# Mutating a minibinder against a bacterial N-acetyltransferase

A tryptophan on a β-strand was the most distinctive residue of this site, offering both a broad aromatic face and a hydrogen-bonding partner. It belonged to a bacterial N-acetyltransferase, the target of a 73-residue helical minibinder.

Target sequence: MQFTTTRLRLDVLCETDADALFHYRSDPSVARYQGWCPNSRDEALDFIRSQQQISLDIPDSWLQLAIRLPDGTLIGDLGLHLPPDVQGSYEFGITVAPAYQGKGYAREAAQALLDFLFHTLGARRVHASIDPRNVASAALLRSLGMRQEAHFCESLNVRGEWVDDAIFALLAREWPTADARG

Starting binder: MSDYEEFLVDEEFAEEMFEFIDKNAKNPFAYDSALRRLGSFKRSGKRYTRREFYERFKNLMKDSRDLEDFLNR

In silico complex, binder last:
């Protein structure tokens, strides 16, 4: 699975990504609202190797794509929950390294994934869960046209902390055709 | 018989299941998926049979037999 955008290439993580993946995923500002924070470069490498065995028919798998600049620089990753947990309803997540935030890269990558989900996979609905304290992620999801549909107070225990869970969603009929965006 | 008995995912069950997930999740992303799914089950207020719950979580755990044992305790 591979996508190209105006400024980005989305493709498979490879073993040479291990240092960069470890660096941004272990950054406290990134890890603050994430369930996964690798403790070493080897843990990031093990994750990358596991991604090379992902198949679309493995229940409850997450496929993580690299987000790259044209020169191959890894600037983040984008996850898709495969197969969907409900018929035609998909979940995604996105992480961009701090040095590359605020440049529209997350939105651009997410648009490409949403195009694939709605136009290629025929998704009926797409959703994302975030900690509502992550205002940058909420702003990103709203910028994609997603609607906050729920806010659950202290509904999840993440690494010993009871945290809130906010759900954003988008329906197929709300997502423009590829022609309309160009 | 136990396959027909329904239970509610209440606070006590959710706390015990969180501890189980922390120790038994297949990998970090399965861990995240399991936590969110458990939260959704608790919020739904729906009653589940042990079989239904097992089927929804078995693929997220390192060993589904440990999940089965947990549910039958």
């Amino acid at each position: 699975m591979q996508f190209t955008t105006t400024r980005l290439r989305l493709d498979v993580l490879c073993e040479t990504d291990a240092d960069a993946l470890f660096h941004y995923r272990s950054d406290p500002s990134v890890a603050r609202y994430q369930g996964w924070c690798p403790n070493s470069r080897d843990e990031a490498l093990d994750f990358i190797r596991s991604q090379q065995q992902i198949s679309l028919d493995i229940p409850d798998s997450w496929l993580q794509l690299a987000i790259r600049l044209p020169d191959g620089t890894l600037i983040g990753d984008l996850g898709l929950h495969l197969p969907p947990d409900v018929q035609g309803s998909y979940e995604f997540g996105i992480t961009v390294a701090p040095a590359y935030q605020g440049k529209g890269y997350a939105r651009e990558a997410a648009q490409a994934l949403l195009d694939f989900l709605f136009h290629t996979l025929g998704a009926r609905r797409v959703h994302a869960s975030i900690d509502p304290r992550n205002v940058a992620s909420a702003a990103l999801l709203r910028s994609l046209g997603m609607r906050q549909e729920a806010h659950f107070c202290e509904s999840l225990n993440v690494r010993g902390e009871w945290v809130d869970d906010a759900i954003f969603a988008l329906l197929a009929r709300e997502w423009p055709t590829a022609d309309a965006r160009g | 018989m136990s396959d027909y008995e329904e239970f509610l995912v209440d606070e006590e069950f959710a706390e015990e299941m969180f501890e189980f997930i922390d120790k038994n999740a297949k990998n970090p992303f399965a861990y995240d998926s399991a936590l969110r799914r458990l939260g959704s089950f608790k919020r739904s207020g729906k009653r589940y049979t042990r079989r239904e719950f097992y089927e929804r979580f078995k693929n997220l755990m390192k060993d589904s037999r440990d999940l089965e044992d947990f549910l039958n305790r």

All structures and effects here were computed by modelling and comparing interfaces, and none was measured.

At the start, the binder's second helix supplied most of the interface. Its Phe29 lay against target Trp62, Trp36, Phe47 and Gln64, and its Ser33 hydrogen-bonded to Trp62. Binder Arg36 and Arg37 formed salt bridges with target Asp165 and Asp60, respectively. Each variant below mutated the working design, meaning the best binder so far, and was compared with it.

## Variant 1: Gly39Asn, Arg56His, Leu60Lys

Together, Gly39Asn, Arg56His and Leu60Lys sharply decreased predicted affinity. In helix 3, Leu60 had rested on target Asp60 and Arg56 had grazed Asp60 and Asp85, while Gly39 had no regular partner. The variant could not be placed reliably, so the cause remained unclear, and the starting design stayed.

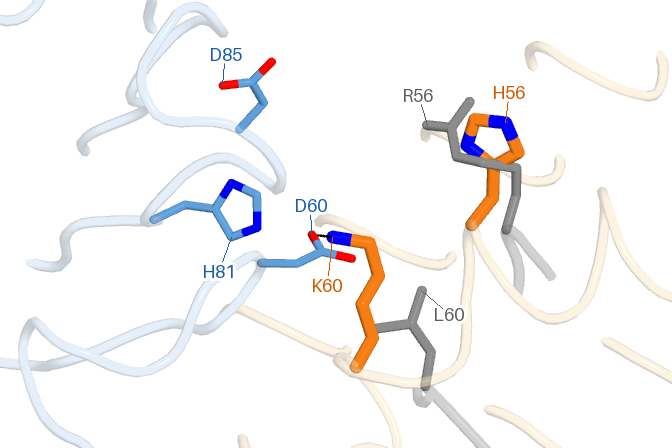
Leu60Lys and Arg56His near target Asp60, His81 and Asp85, with old side chains gray, new ones orange and target residues blue. These views use one predicted model apiece and draw its polar contacts as dashes; a bond that most other predictions lack is treated as absent in the text.

## Variant 2: Ala14Glu, Asp32Leu, Asn72Asp

The modelled interaction got much stronger with Ala14Glu, Asp32Leu and Asn72Asp, and all three were carried forward. Where Asp32 had only skimmed target Gly35, Leu32 packed against Gly35 and Val158. Glu14 brushed target Ser155, and Asp72 stayed off the interface. Binder Tyr31 also gained packing and a hydrogen bond at target Arg159, and Arg36 a salt bridge to Glu91. Replacing a charge beside a nonpolar patch plausibly helped, although no mutation was isolated.

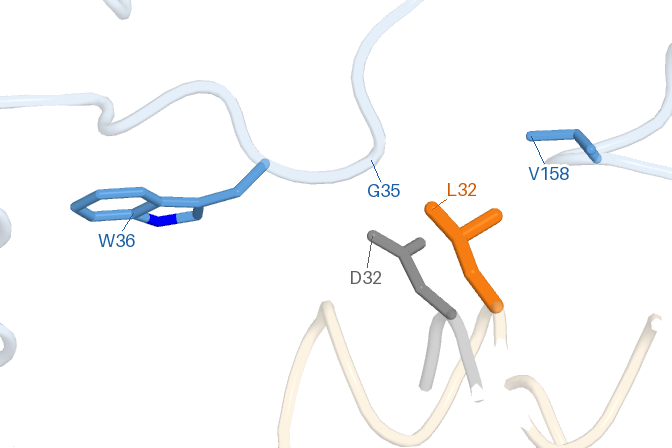
Asp32Leu beside target Gly35, Trp36 and Val158.

## Variant 3: Phe41Ala

Phe41Ala left predicted affinity essentially unchanged and was not adopted. Neither side chain at this helix 2 position engaged the target. Small gains elsewhere, including binder Phe29 reaching target Arg25 and hydrogen-bonding through its backbone to Trp62, brought no net benefit.

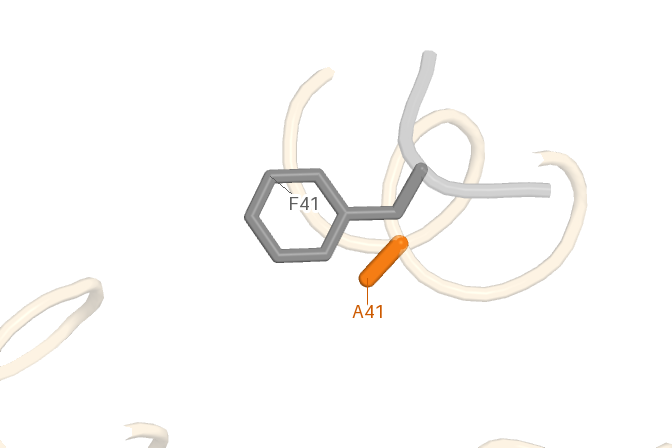
Phe41Ala, with no target residue near enough to draw.

## Variant 4: Arg65Lys

The predicted effect of Arg65Lys was negative, so arginine stayed. This helix 4 position made no lasting contact before or after, leaving the result unexplained.

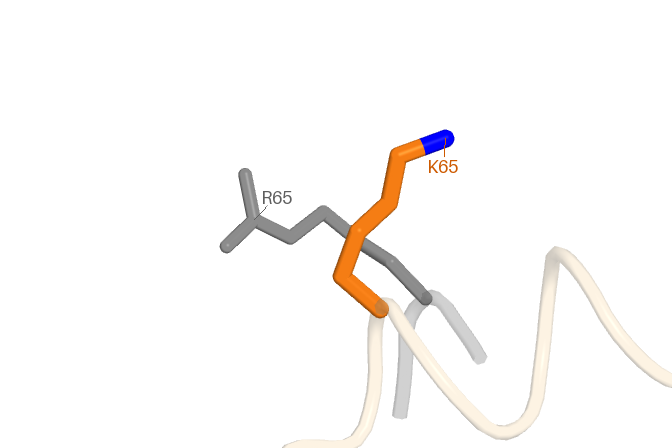
Arg65Lys, with no target residue within drawing range.

## Variant 5: Ser33Gln

Ser33Gln greatly weakened the modelled interaction and was dropped. Serine had hydrogen-bonded to target Trp62, whereas glutamine gave no dependable binding mode. Glutamine can also form hydrogen bonds, so its extra length was the likelier problem.

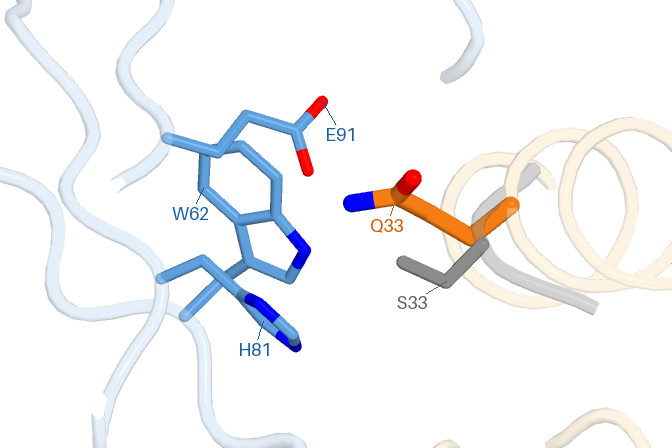
Ser33Gln, laid onto the earlier pose, near target Trp62, His81 and Glu91.

## Variant 6: Leu35Phe

Predicted affinity fell steeply with Leu35Phe, and leucine was retained. From helix 2, Leu35 had leaned on target Val158, but the variant's placement was uncertain. Both residues are hydrophobic, which suggested that the larger, rigid ring fitted poorly.

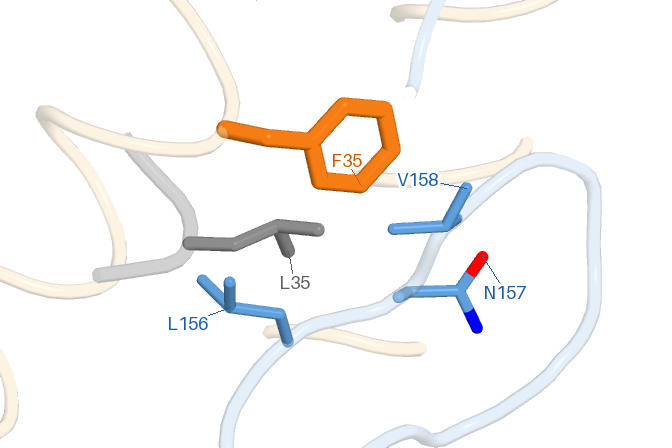
Leu35Phe beside target Leu156, Asn157 and Val158.

## Variant 7: Arg43Tyr

Arg43Tyr had a strongly negative predicted effect and was discarded. Arg43, in helix 2, had lain against target Phe152, and with tyrosine no convincing complex emerged. Arginine may have supplied a cation–π interaction that a neutral ring could not replace.

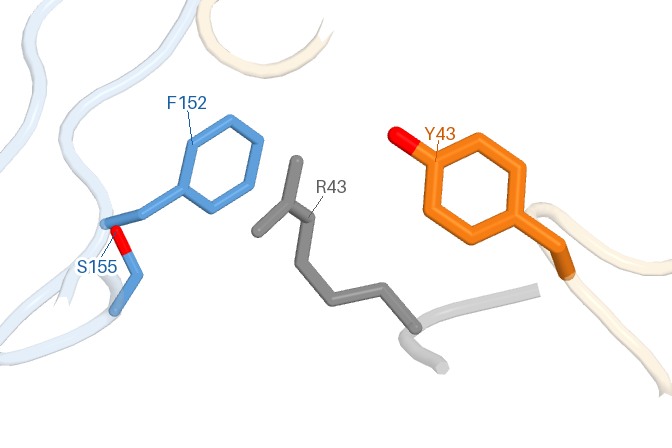
Arg43Tyr, superimposed on the earlier pose, near target Phe152 and Ser155.

## Variant 8: Ser40Ala, Phe41Ala, Met61Ile

With Ser40Ala, Phe41Ala and Met61Ile, predicted affinity increased, making this the working design. None of these positions steadily touched the target before or after. Binder Pro28 gained target Phe47, and Phe29 picked up the contacts seen in variant 3. Phe41Ala alone had been neutral, so the gain probably involved helix-favoring Ala40 or the loop residue Ile61, acting indirectly.

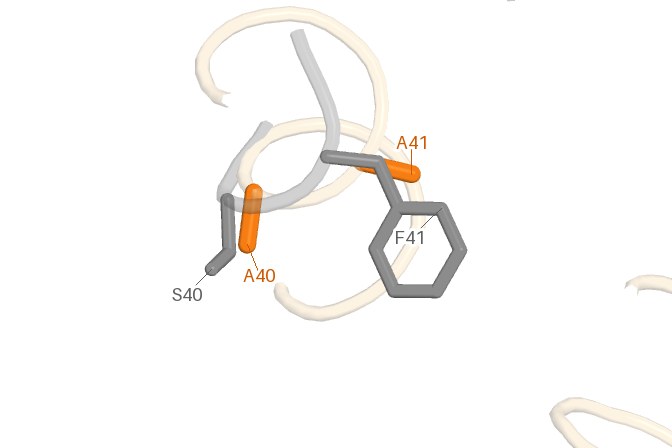
Ser40Ala and Phe41Ala, with no target residue close enough to show.

## Variant 9: Asp22Leu, Phe29Met, Arg43Lys

Combining Asp22Leu, Phe29Met and Arg43Lys made the modelled interaction far weaker, and none was kept. Leu22, in helix 1, gave up a salt bridge to target Arg159, and binder Tyr31 lost that partner too. Met29 held the target's aromatic cluster but missed Arg25 and Gln64, while Lys43 hardly reached Phe152. Any of these losses could have contributed.

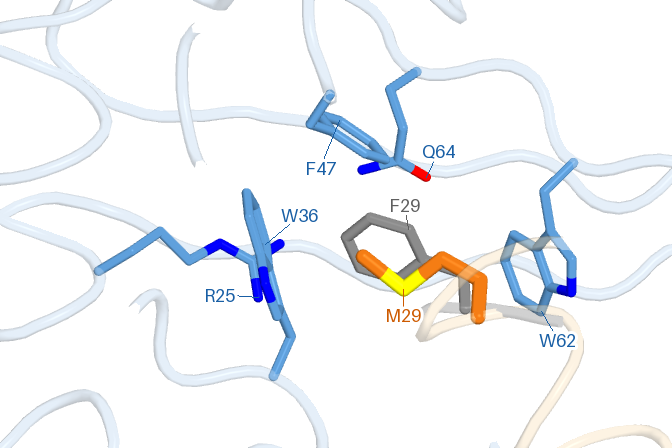
Phe29Met among target Arg25, Trp36, Phe47, Trp62 and Gln64.

## Variant 10: Tyr31Val, Arg37Lys, Asn59Tyr

A large decrease in predicted affinity followed Tyr31Val, Arg37Lys and Asn59Tyr, so the working design stood. Val31 lost tyrosine's packing on target Arg159 and its hydrogen bond to that residue's backbone. Lys37 preserved the salt bridge to target Asp60, and position 59 moved from Asp60 to Pro59. Binder Asp22 also released Arg159, making disengagement from that loop a plausible cause.

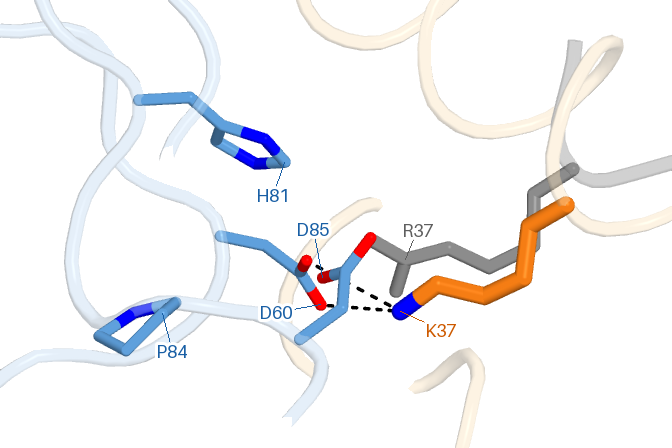
Arg37Lys near target Asp60, His81, Pro84 and Asp85.

## Variant 11: Glu14Ala, Glu16Arg, Leu32Asp

The predicted effect of Glu14Ala, Glu16Arg and Leu32Asp was heavily negative, and they were set aside. Asp32 traded packing on target Gly35 for a hydrogen bond to its backbone, while Ala14 and Arg16 found no steady partners. The binder shifted, with Phe29 leaving target Arg25 and Trp36 for Gly79 and Gly93. This fitted a preference for leucine at 32 without proving it.

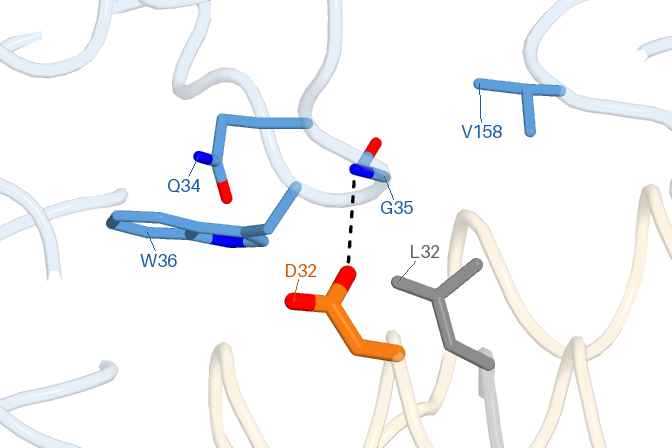
Leu32Asp beside target Gln34, Gly35, Trp36 and Val158.

## Variant 12: Glu14Arg, Leu32Val, Arg36Val

Glu14Arg, Leu32Val and Arg36Val cut predicted affinity severely and went no further. Arg36 had paired with target Glu91 and Asp165, Leu32 had covered Gly35, and Glu14 had grazed Trp162. No trustworthy arrangement remained. Valine cannot form salt bridges, so position 36 was one reasonable suspect.

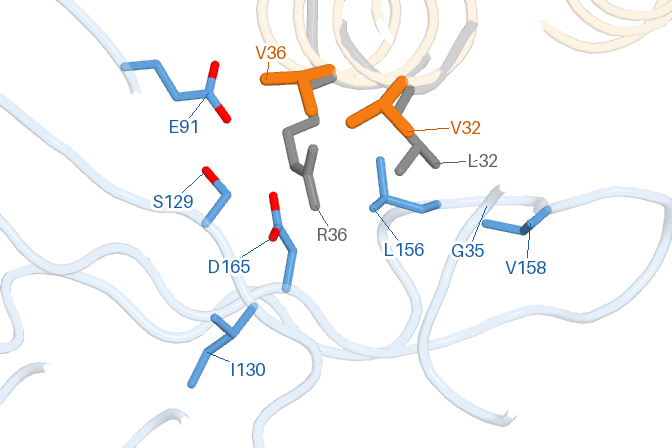
Arg36Val and Leu32Val, overlaid on the earlier pose, near target Gly35, Glu91, Val158 and Asp165.

## Variant 13: Phe29Tyr, Ala30Lys, Asn59Tyr

The modelled interaction became much weaker with Phe29Tyr, Ala30Lys and Asn59Tyr, which were not retained. Tyr29 hydrogen-bonded to target Arg25 but left Trp36 and Phe47. Lys30, like the alanine before it, made only glancing contact, and Tyr59 again moved to target Pro59. Lost aromatic packing may have mattered, as may the broken salt bridge between binder Asp22 and target Arg159.

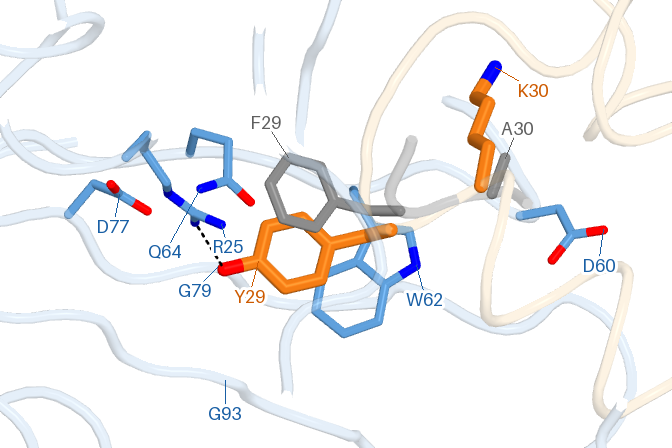
Phe29Tyr and Ala30Lys near target Arg25, Asp60, Trp62 and Gln64.

## Variant 14: Gly39Ala

Gly39Ala had a positive predicted effect and joined the working design. Glycine had made no steady contact, whereas the new methyl group lightly touched target Ser155 and Leu156. Alanine also favors helices more than glycine or the asparagine tried earlier, so it may have steadied helix 2.

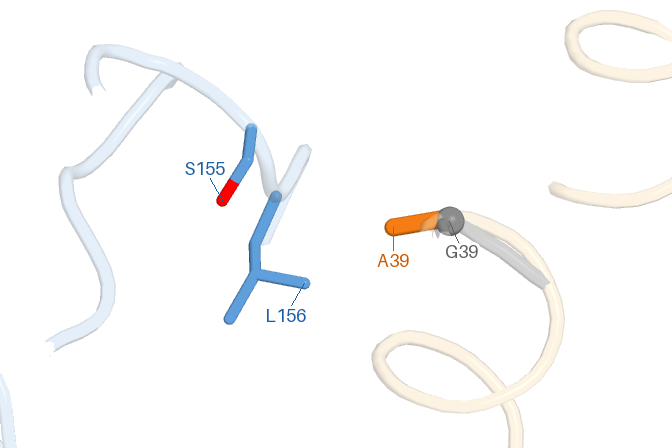
Gly39Ala beside target Ser155 and Leu156.

## Variant 15: Glu14Val, Leu35Ala, Arg43Tyr

Predicted affinity dropped sharply with Glu14Val, Leu35Ala and Arg43Tyr, leaving the working design unchanged. The old residues had met target Trp162 (faintly), Val158 and Phe152, respectively, and the variant had no well-defined placement. Arg43Tyr had done similar damage alone, so little could be learned about the other two.

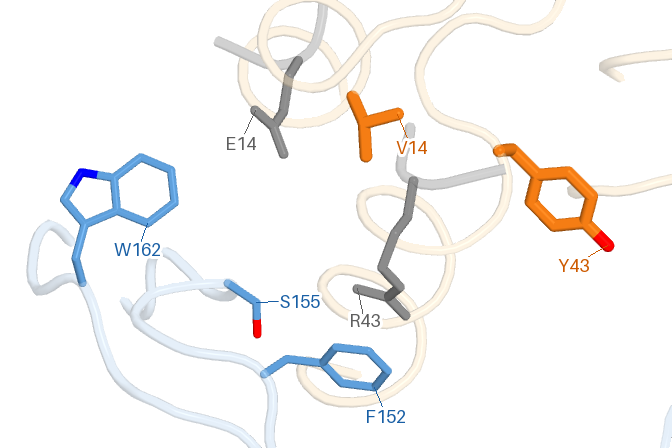
Arg43Tyr and Glu14Val, mapped onto the earlier pose, near target Phe152, Ser155 and Trp162.

## Variant 16: Phe29Trp, Tyr31Gln, Arg36Leu

Phe29Trp, Tyr31Gln and Arg36Leu drastically weakened the modelled interaction and were rejected. They replaced the residues facing the target's aromatic cluster, Arg159 and Asp165, and the complex could no longer be modelled reliably. Crowding at 29, lost ring packing at 31 and lost charge at 36 were all possible reasons.

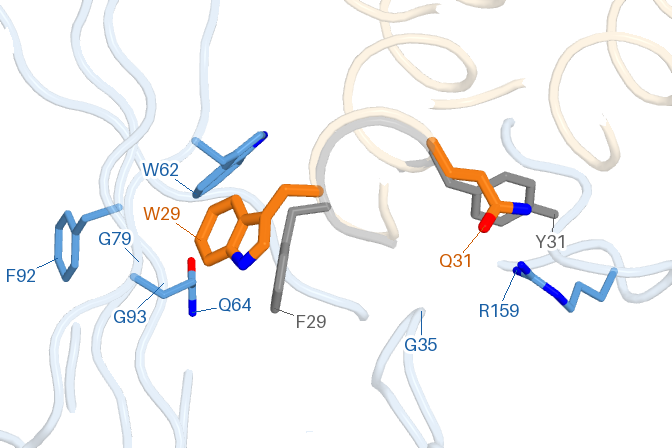
Phe29Trp and Tyr31Gln, placed on the earlier pose, near target Gly35, Trp62, Gln64 and Arg159.

## Variant 17: Phe29Tyr

On its own, Phe29Tyr decreased predicted affinity, so phenylalanine stayed. Tyrosine formed hydrogen bonds with target Arg25, Gln64 and Asp77 but again left Trp36 and Phe47. The polar bonds apparently did not repay the lost aromatic packing and the cost of removing a hydroxyl from water.

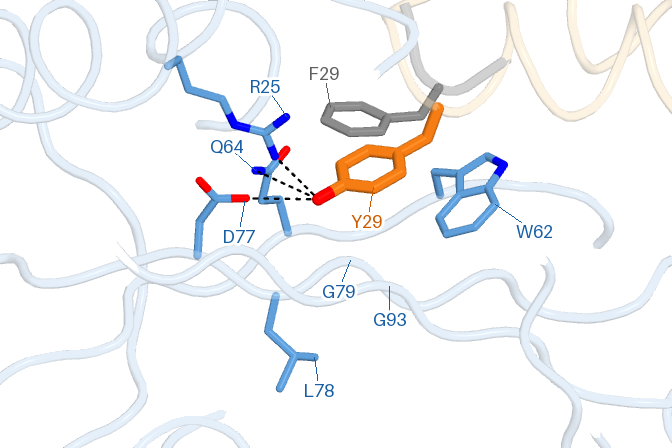
Phe29Tyr among target Arg25, Trp62, Gln64, Asp77 and Gly79.

## The resulting design

Variant 14 was the best overall, with a far stronger modelled interaction than the start and a confidently predicted interface. It carried Ala14Glu, Asp32Leu, Gly39Ala, Ser40Ala, Phe41Ala, Met61Ile and Asn72Asp.

Final sequence: MSDYEEFLVDEEFEEEMFEFIDKNAKNPFAYLSALRRLAAAKRSGKRYTRREFYERFKNLIKDSRDLEDFLDR

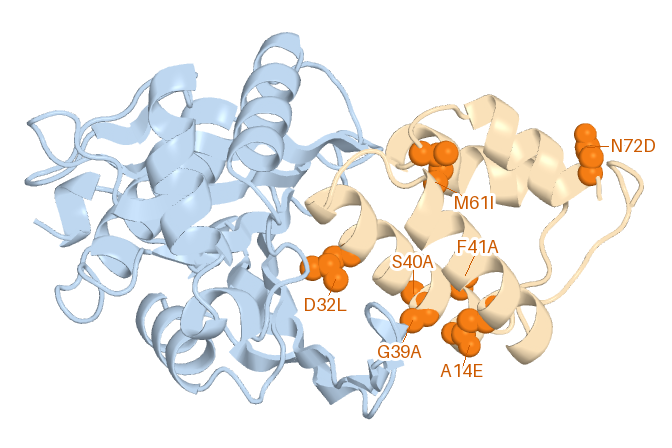
The final complex, with the target pale blue, the binder pale orange and side chains that differ from the start as orange spheres.

## What this target wanted from a binder

The predictions favored an interface carried by helix 2. Single mutations supported phenylalanine at 29 in the target's aromatic cluster, a small polar serine at 33 by Trp62, leucine at 35 against Val158, alanine at 39, and arginine at 43 on Phe152.

Combined mutations pointed less firmly to a hydrophobic leucine at 32, arginine at 36 facing target Asp165, and binder Tyr31 and Asp22 holding target Arg159. At 37, both arginine and lysine reached target Asp60, though lysine appeared only in a variant predicted to be much weaker.

The predictions disfavored extra bulk at 33 or 35 and tyrosine at 29 or 43. They also argued, more tentatively, against an acid at 32 and against giving up the salt bridges made by positions 22 and 36.